Designing a Minibinder for ATP Synthase Subunit Delta: One Substitution at a Time

The target was ATP synthase subunit delta, and its chosen site posed a mixed problem. Strands offered greasy side chains, such as Leu110, Val143 and Leu145, beside exposed backbone. The helices around them carried charges of both signs: Arg37, Arg100, Glu38, Glu99 and Asp103. A binder had to satisfy both surfaces at once. Every structure and every binding effect described here was computed, by scoring modelled interfaces, and nothing was measured.

The target sequence was: MKLDKYTVGKRYGKALFELAVEKNQAEAIYQELLTLREVYHQVPGIGDILSDDRLEPYEKDSIMEKLVTGFSEMMQNFLRVVYEYRRMYDLLLMIDEYERRYDEHQGLILGSVTTAIPLSKEQHQAMEEKAAQLLGYEQAHLVNLIDPSIVGGVVIEANHQVIDGSIRKQLEHMQQKLLK

The starting binder, a 93-residue minibinder, was: GKPAVEGVLNSIEKGGRITPRDIIYAYFYLKRFVPEDVAEFIANLLYEVYKKGEKGFKKEMKKVKKIYREAMKLAEDGKLTVDNLKKAYKKVQ

The two are predicted to dock like this:
Amino acid sequence: MKLDKYTVGKRYGKALFELAVEKNQAEAIYQELLTLREVYHQVPGIGDILSDDRLEPYEKDSIMEKLVTGFSEMMQNFLRVVYEYRRMYDLLLMIDEYERRYDEHQGLILGSVTTAIPLSKEQHQAMEEKAAQLLGYEQAHLVNLIDPSIVGGVVIEANHQVIDGSIRKQLEHMQQKLLK
Amino acid sequence: GKPAVEGVLNSIEKGGRITPRDIIYAYFYLKRFVPEDVAEFIANLLYEVYKKGEKGFKKEMKKVKKIYREAMKLAEDGKLTVDNLKKAYKKVQ
């Protein structure tokens, strides 16, 4: 049975992150994943080629060996596992999950704030500071999404949590300014 | 740079659906390479795809990718502003 790509991305990314933290290599692996992401974008379709069952193994093995050359042993081992399970086309999702966990490990949370009208720069920064405090993170970065149909509030989404009304008092002043 | 962001959009499109996390990640990656207001505009285009759901997803994602490519062309000419990108967006509607 094939798992969907988001489940595979989460499982593989989580596994790599936990191992990297255990071995005190979280930052080094993060930097290698940035390099790998760039390879995937410069060579479109490389993940599809490496996952294609119609190609002979020796063709894919040659590409794979060139790809892993220069990465750390941990990264090479990870990539070979992904390759053996035919999931190289999902690698970018695995990188996304690793990066999310890495940011959380560093005390940063990424999210969104949805409002009926755009926030000013000052309102945006104040929202980020309060979100970090309320969620227990050192820092929050929020993209401002605009939904004119929103009635009477702001919606913050971060770390699979949706926060409305829970930070209402801290945000009511800003909400009133947004509605003017 | 440019190829990296298009790869993120391609990954979303290949997945057949979009999540709020996809939008958040795409925005924060894109703002490394374009003005923040341009990144926010493109993120809001992705948010519209999310709100529409599965029907027409591939068509709508192709529109977002086309707008991203227009942004990159404008950037090469030193003309990338959110206003210029909005003008290009109206032409693709």

In the starting model, binder helix 2 lay across the strands, with Ile24 and Phe28 on Leu110 and Tyr27 on Val143. Helix 3 added Asn44, Tyr47 and Lys51, the last two reaching target Asp147. Each step below was compared with the running best of the moment.

Step 1. The substitution was I24A, in the middle of helix 2, where Ile24 touched target Leu110, Gly111 and Ser112. Predicted binding was improved, and I24A was carried forward. Ala24 kept Leu110 and Gly111 and met Val143, while the whole pose shifted. Binder Ser11 and Lys14 gained contacts as Arg21, Phe28 and Asn44 lost some. A smaller side chain probably let the helix settle differently on the strands.

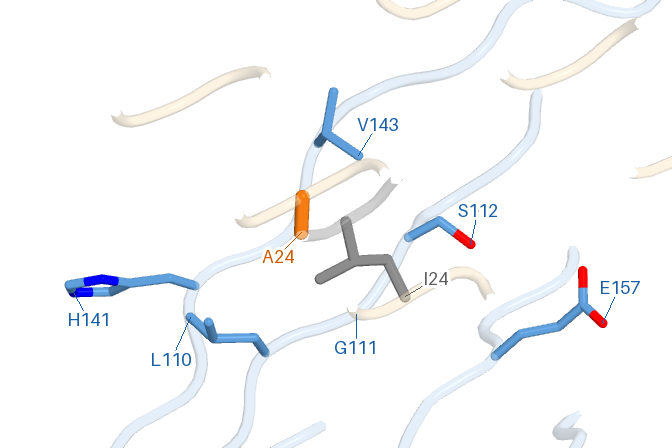
Close-up of I24A, with the old side chain in gray, the new one in orange and target residues Leu110, Gly111, Ser112, His141, Val143 and Glu157 in blue. In every panel, a dashed line is a polar contact in that particular model; the text follows the consensus of the predictions, so the two can differ.

Step 2. G56N came next, on helix 4, where Gly56 had no steady contact with the target. The substitution was predicted to weaken binding, so the running best stayed as it was. Asn56 made no steady contact either. The one recorded change was distant, Ala24 losing its touch on target Val143, and that is too little to explain the result.

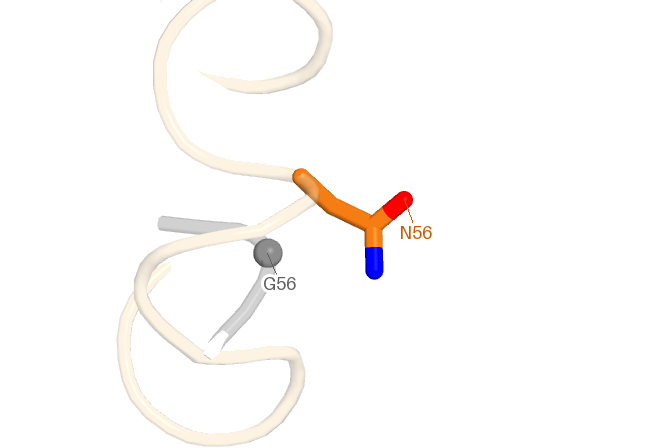
Close-up of G56N, where no target residue is close enough to be drawn.

Step 3. F28R replaced an aromatic residue on helix 2 that lay against target His141 and Leu142. Predicted affinity was unchanged, and the running best was kept. Arg28 formed a salt bridge with target Asp103 and rested on Leu110. Elsewhere, Gly16 lost a backbone hydrogen bond to target Tyr6, and Tyr50 left Glu157. The new charge pairing was perhaps offset by those losses.

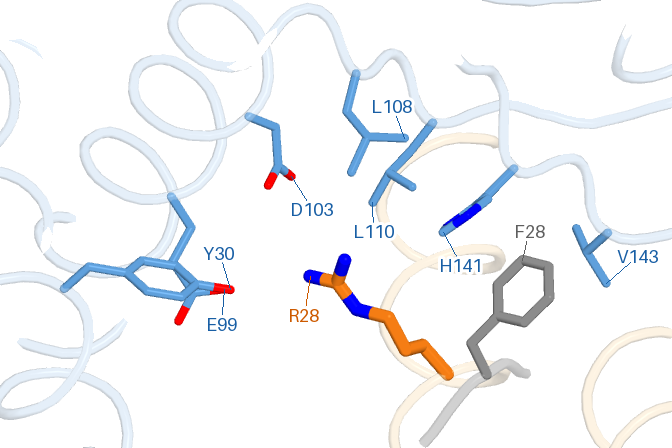
Close-up of F28R with target residues Tyr30, Glu99, Asp103, Leu108, Leu110, His141 and Val143.

Step 4. A24N returned to the position changed in step 1, where Ala24 now sat against target Leu110, Gly111 and Val143. Predicted affinity fell sharply, and Ala24 remained in the running best. The model could not place the variant with any confidence, so no new contacts can be read. A larger, polar amide was likely a poor match for this close, largely greasy spot.

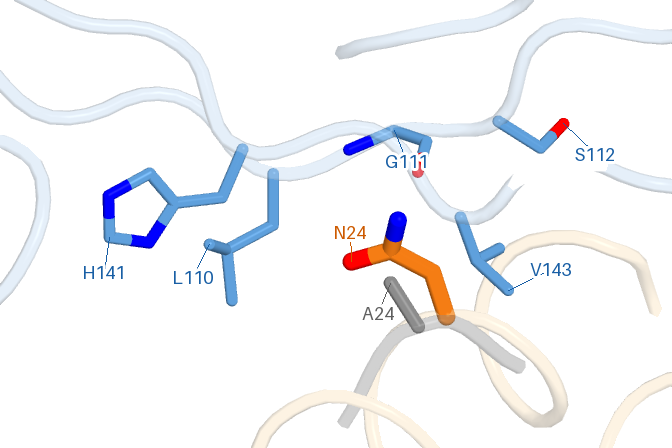
Close-up of A24N with target residues Leu110, Gly111, Ser112, His141 and Val143.

Step 5. N44Q lengthened a side chain on helix 3. Asn44 packed against target Leu145 and its side chain hydrogen-bonded to the backbone of Ile146. The substitution was predicted to strengthen binding and joined the running best. Gln44 kept both interactions and added packing on Ile146, although Ser11, Gly16 and Tyr47 each lost a contact elsewhere. The likely benefit was extra reach with the same amide group.

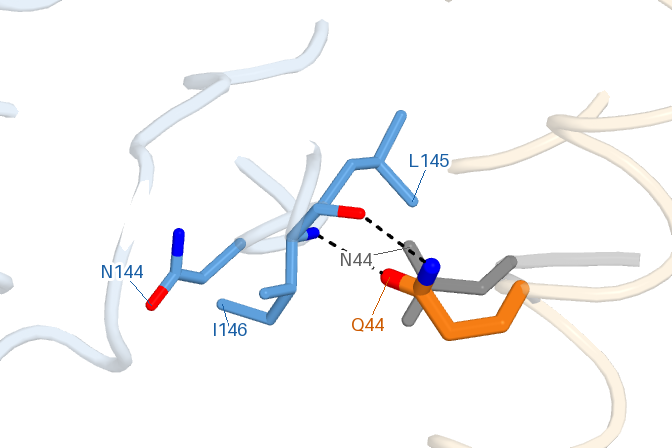
Close-up of N44Q with target residues Asn144, Leu145 and Ile146.

Step 6. P20K was made near the start of helix 2, where Pro20 rested on target Glu157. Predicted binding was reduced, and Pro20 was retained. Yet Lys20 formed a salt bridge with Glu157 and a hydrogen bond to Thr114. Meanwhile Arg21 gave up its salt bridge with target Asp103 and turned to His160, and Lys14 lost a hydrogen bond to the backbone of Tyr89. The local gain may have been outweighed by these losses.

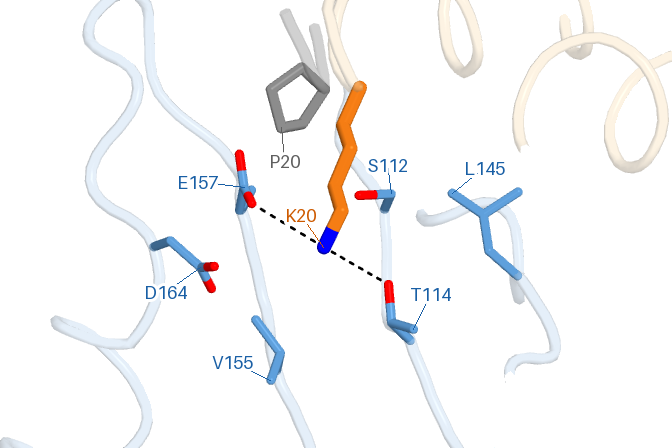
Close-up of P20K with target residues Ser112, Thr114, Leu145, Val155, Glu157 and Asp164.

Step 7. Y27T trimmed a helix 2 tyrosine that packed on target Val143. Predicted affinity dropped by a large margin, leaving the running best in place. Thr27 still touched Val143, but the pose shifted: Phe28 gained Leu108 and Leu110, while Pro3, Lys14 and Arg21 lost contacts. Threonine has no aromatic ring, and the lost bulk probably left Val143 poorly covered.

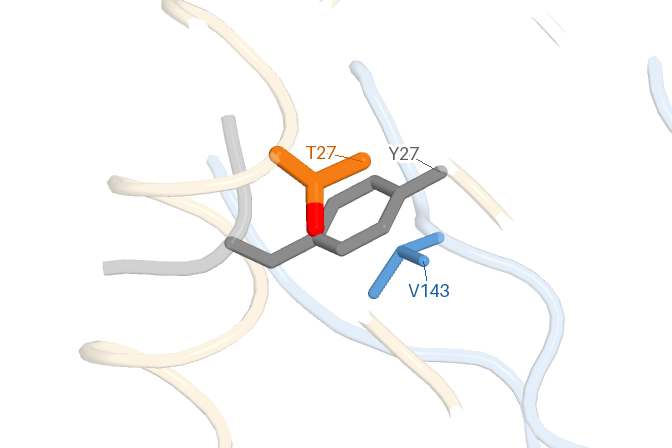
Close-up of Y27T with target residue Val143.

Step 8. Three substitutions came together: V8M + P20K + F28R. Val8, on helix 1, only grazed target Arg37; Pro20 lay on Glu157; Phe28 covered His141, Leu142 and Val143. The trio was predicted to strengthen binding, and all three were carried forward. Met8 sat lightly near His41. Lys20 paired with Glu157 and packed on Leu145, and Arg28 formed salt bridges with Glu99 and Asp103. The pose moved, Lys14 regained its salt bridge with target Asp48, and Tyr25 hydrogen-bonded to Asp103, though Arg21 now sat near like-charged Arg100. Opposite charges plausibly helped, but on earlier backgrounds P20K alone had scored worse and F28R alone no differently, and V8M had not been tried alone. The credit cannot be divided.

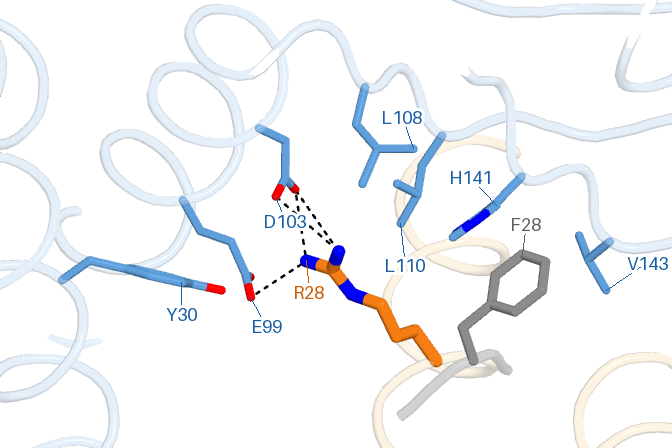
Close-up of F28R from the triple substitution, with target residues Tyr30, Glu99, Asp103, Leu108, Leu110, His141 and Val143.

Step 9. S11T changed a helix 1 residue that made only slight contact with target Leu92. Predicted binding was unchanged, and Ser11 stayed. Thr11 packed more firmly on Leu92, but one added methyl group is a small gain in greasy surface, which may be why nothing moved.

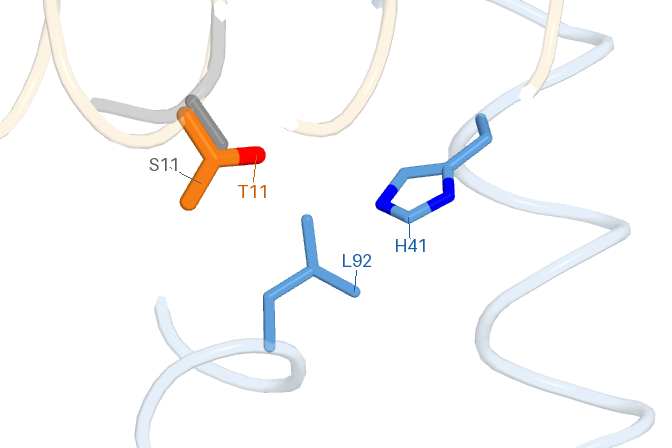
Close-up of S11T with target residues His41 and Leu92.

Step 10. A43Q addressed helix 3, where Ala43 lay lightly against target Val143 and Leu145. The substitution was predicted to weaken binding, and the running best held. On paper the interface looked richer: Gln43 packed on Val143, its side chain hydrogen-bonded to the backbone of Asn144, and Ala24 also reached Val143. The contacts do not account for the drop.

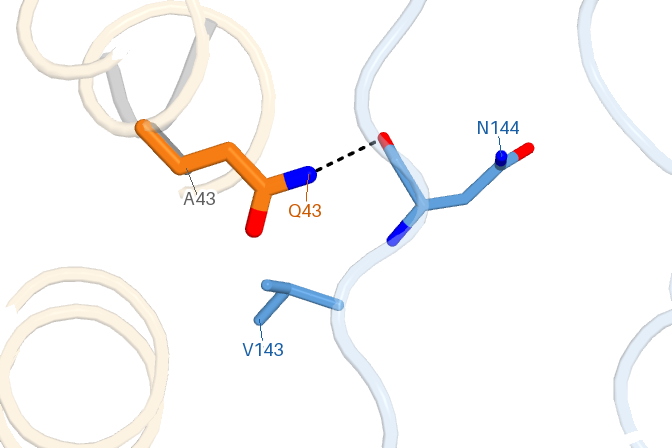
Close-up of A43Q with target residues Val143 and Asn144.

Step 11. Y29I replaced a helix 2 tyrosine that both packed on and hydrogen-bonded to target Glu38 and His41. Predicted affinity fell heavily, so Tyr29 was kept. Ile29 found no steady contact. Arg32 gained a salt bridge with Glu99 but came close to like-charged Arg37, while Lys14 lost Asp48 and Tyr25 lost its hydrogen bond to Asp103. Isoleucine cannot hydrogen-bond through its side chain, a likely handicap beside two polar partners.

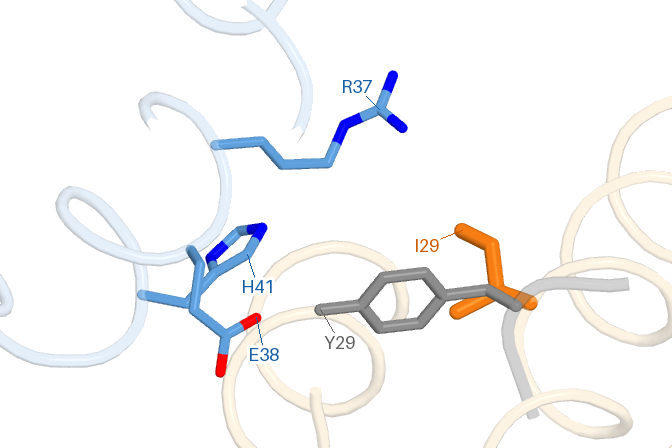
Close-up of Y29I with target residues Arg37, Glu38 and His41.

Step 12. Another trio was tried: G15Y + R17T + Q44M. Gly15 gave a backbone hydrogen bond to target Tyr6, Arg17 packed on Tyr6, and Gln44 held Ile146 by packing and by a hydrogen bond to its backbone. Predicted binding was much reduced, and none of the three was kept. Tyr15 gained Lys5, Tyr89, Leu93 and a hydrogen bond to Asp90, but Thr17 lost steady contact. Met44 packed on Leu145 and Ile146 without the hydrogen bond, which its side chain could hardly replace. Which change did the harm cannot be told.

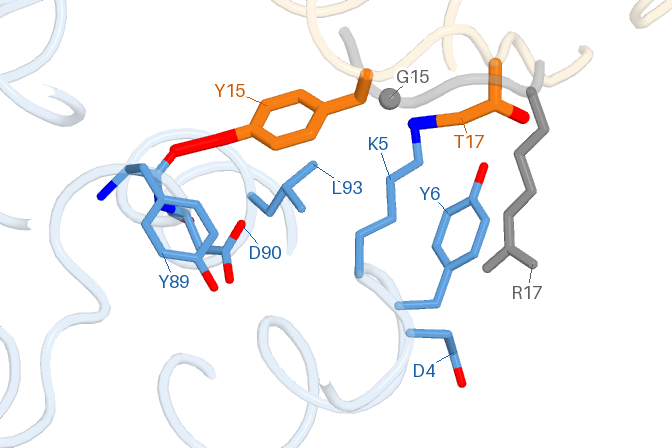
Close-up of G15Y and R17T with target residues Asp4, Lys5, Tyr6, Tyr89, Asp90 and Leu93.

Step 13. G56N was tested again, now on a background carrying the changes from steps 5 and 8. As before, Gly56 had no steady target contact. This time predicted affinity rose, and G56N entered the running best. Asn56 still touched nothing steadily; at a distance, Tyr25 packed on target Asp103 and Arg32 lost its salt bridge with Glu38. The contacts explain neither the gain nor the reversal from step 2, so the effect seems to depend on background.

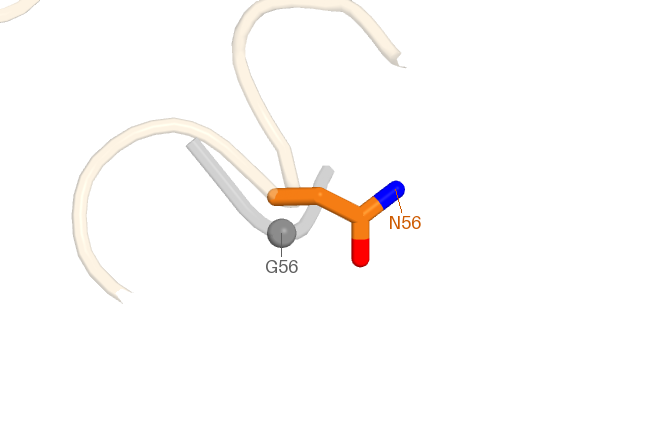
Close-up of G56N on the later background, where no target residue is close enough to be drawn.

Step 14. Y27K revisited the tyrosine over target Val143. The substitution was predicted to weaken binding greatly, and Tyr27 stayed. No trustworthy placement emerged from the model. As with threonine in step 7, the aromatic ring was gone, and here a positive charge was set beside a greasy valine, a likely mismatch.

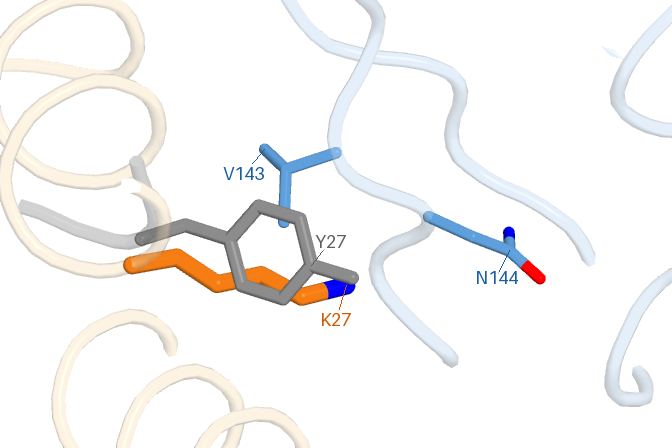
Close-up of Y27K, the variant laid onto the earlier design's pose, with target residues Val143 and Asn144.

Step 15. R17M altered the loop after helix 1, where Arg17 packed on target Tyr6. Predicted binding was unchanged, and the arginine was retained. Met17 packed on Tyr6 as well, which suggests that contact with the ring matters more here than charge.

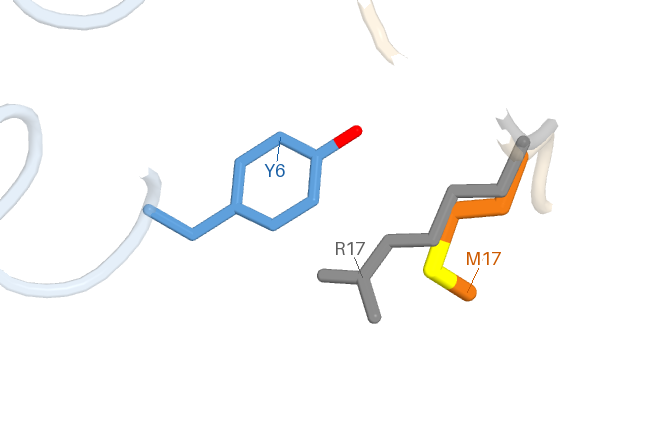
Close-up of R17M with target residue Tyr6.

Step 16. M8N took up helix 1 again, where Met8 lay only lightly near target His41. Predicted affinity fell by a wide margin, and Met8 remained. Asn8 hovered near Asp96 instead. Lys14 lost both its backbone hydrogen bond to Lys5 and its salt bridge with Asp48, and Arg17 left Tyr6. A short polar side chain was perhaps a poor stand-in for a greasy one, though most visible losses lay elsewhere.

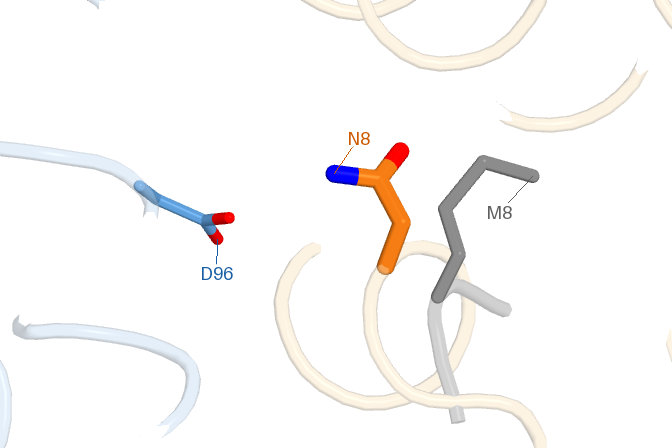
Close-up of M8N, the old binder laid onto the new pose, with target residue Asp96.

Step 17. A43Y put a large ring where Ala43 made light contact with target Val143 and Leu145. Predicted binding was far weaker, and alanine was kept. The modelled interface was too uncertain to yield contacts. The added bulk was probably more than this position could accept.

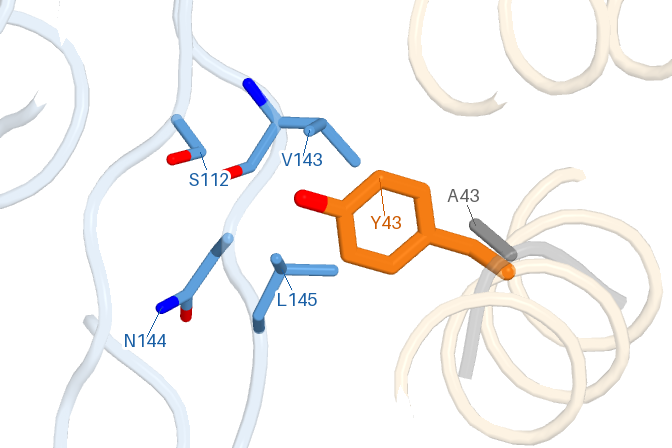
Close-up of A43Y, the variant laid onto the earlier design's pose, with target residues Ser112, Val143, Asn144 and Leu145.

Step 18. Y29H tested another ring at the position that held target Glu38 and His41. A large fall in affinity was predicted, and the running best stood. His29 only brushed Arg37 and Glu99. Lys14 and Gly15 lost backbone hydrogen bonds, and Arg17 left Tyr6. Histidine is aromatic and polar too, but smaller than tyrosine, so it probably could not keep the same partners.

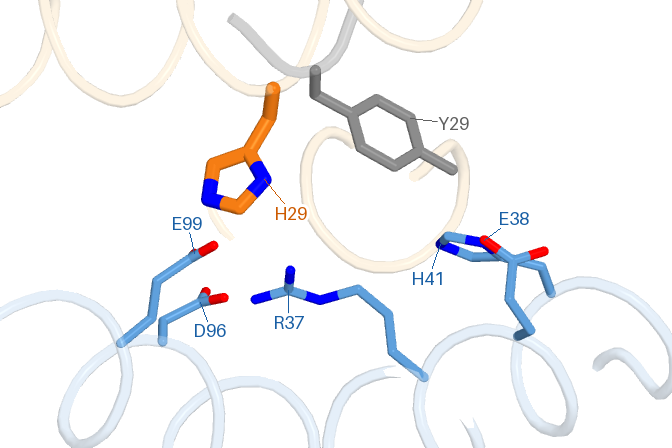
Close-up of Y29H with target residues Arg37, Glu38, His41, Asp96 and Glu99.

The overall best was therefore the design from step 13, carrying V8M + P20K + I24A + F28R + N44Q + G56N, with far stronger predicted binding than the start: GKPAVEGMLNSIEKGGRITKRDIAYAYRYLKRFVPEDVAEFIAQLLYEVYKKGEKNFKKEMKKVKKIYREAMKLAEDGKLTVDNLKKAYKKVQ

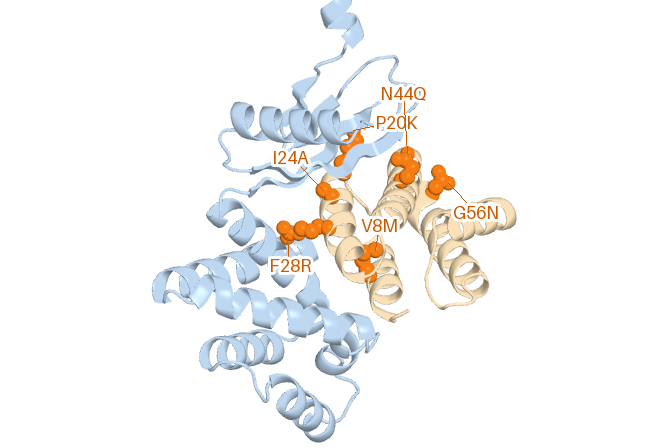
The whole final complex, target in pale blue and binder in pale orange, with side chains that differ from the start as orange spheres.

What did this target want from a binder? The predictions favored a helix 2 that met the strands with a small residue at 24, since both isoleucine and asparagine scored worse than alanine there. They favored tyrosine at 27 over Val143, and tyrosine at 29, where packing and hydrogen bonds to Glu38 and His41 came together. Neither tyrosine had a tolerated replacement among those tried.

On helix 3, position 44 favored a long amide that could pack on Ile146 and bond to its backbone; methionine there was tried only in company. Position 43 favored alanine over glutamine or tyrosine. Tyr47 and Lys51, never varied, kept their modelled contacts with Asp147.

Around the edges, positive side chains at 20 and 28 faced Glu157 and the Glu99 and Asp103 pair. That pattern makes chemical sense, but its gain appeared only when both changes arrived with V8M. Methionine at 8 was favored over asparagine, position 17 accepted arginine or methionine against Tyr6, and position 11 was indifferent to serine or threonine. Asparagine at 56 helped only on the later background, for no visible reason.

The predictions advise against bulk at 43, polar or larger side chains at 24, and losing the tyrosines at 27 and 29. They also teach caution: a new hydrogen bond or salt bridge did not guarantee a better design, because the rest of the interface could move in reply.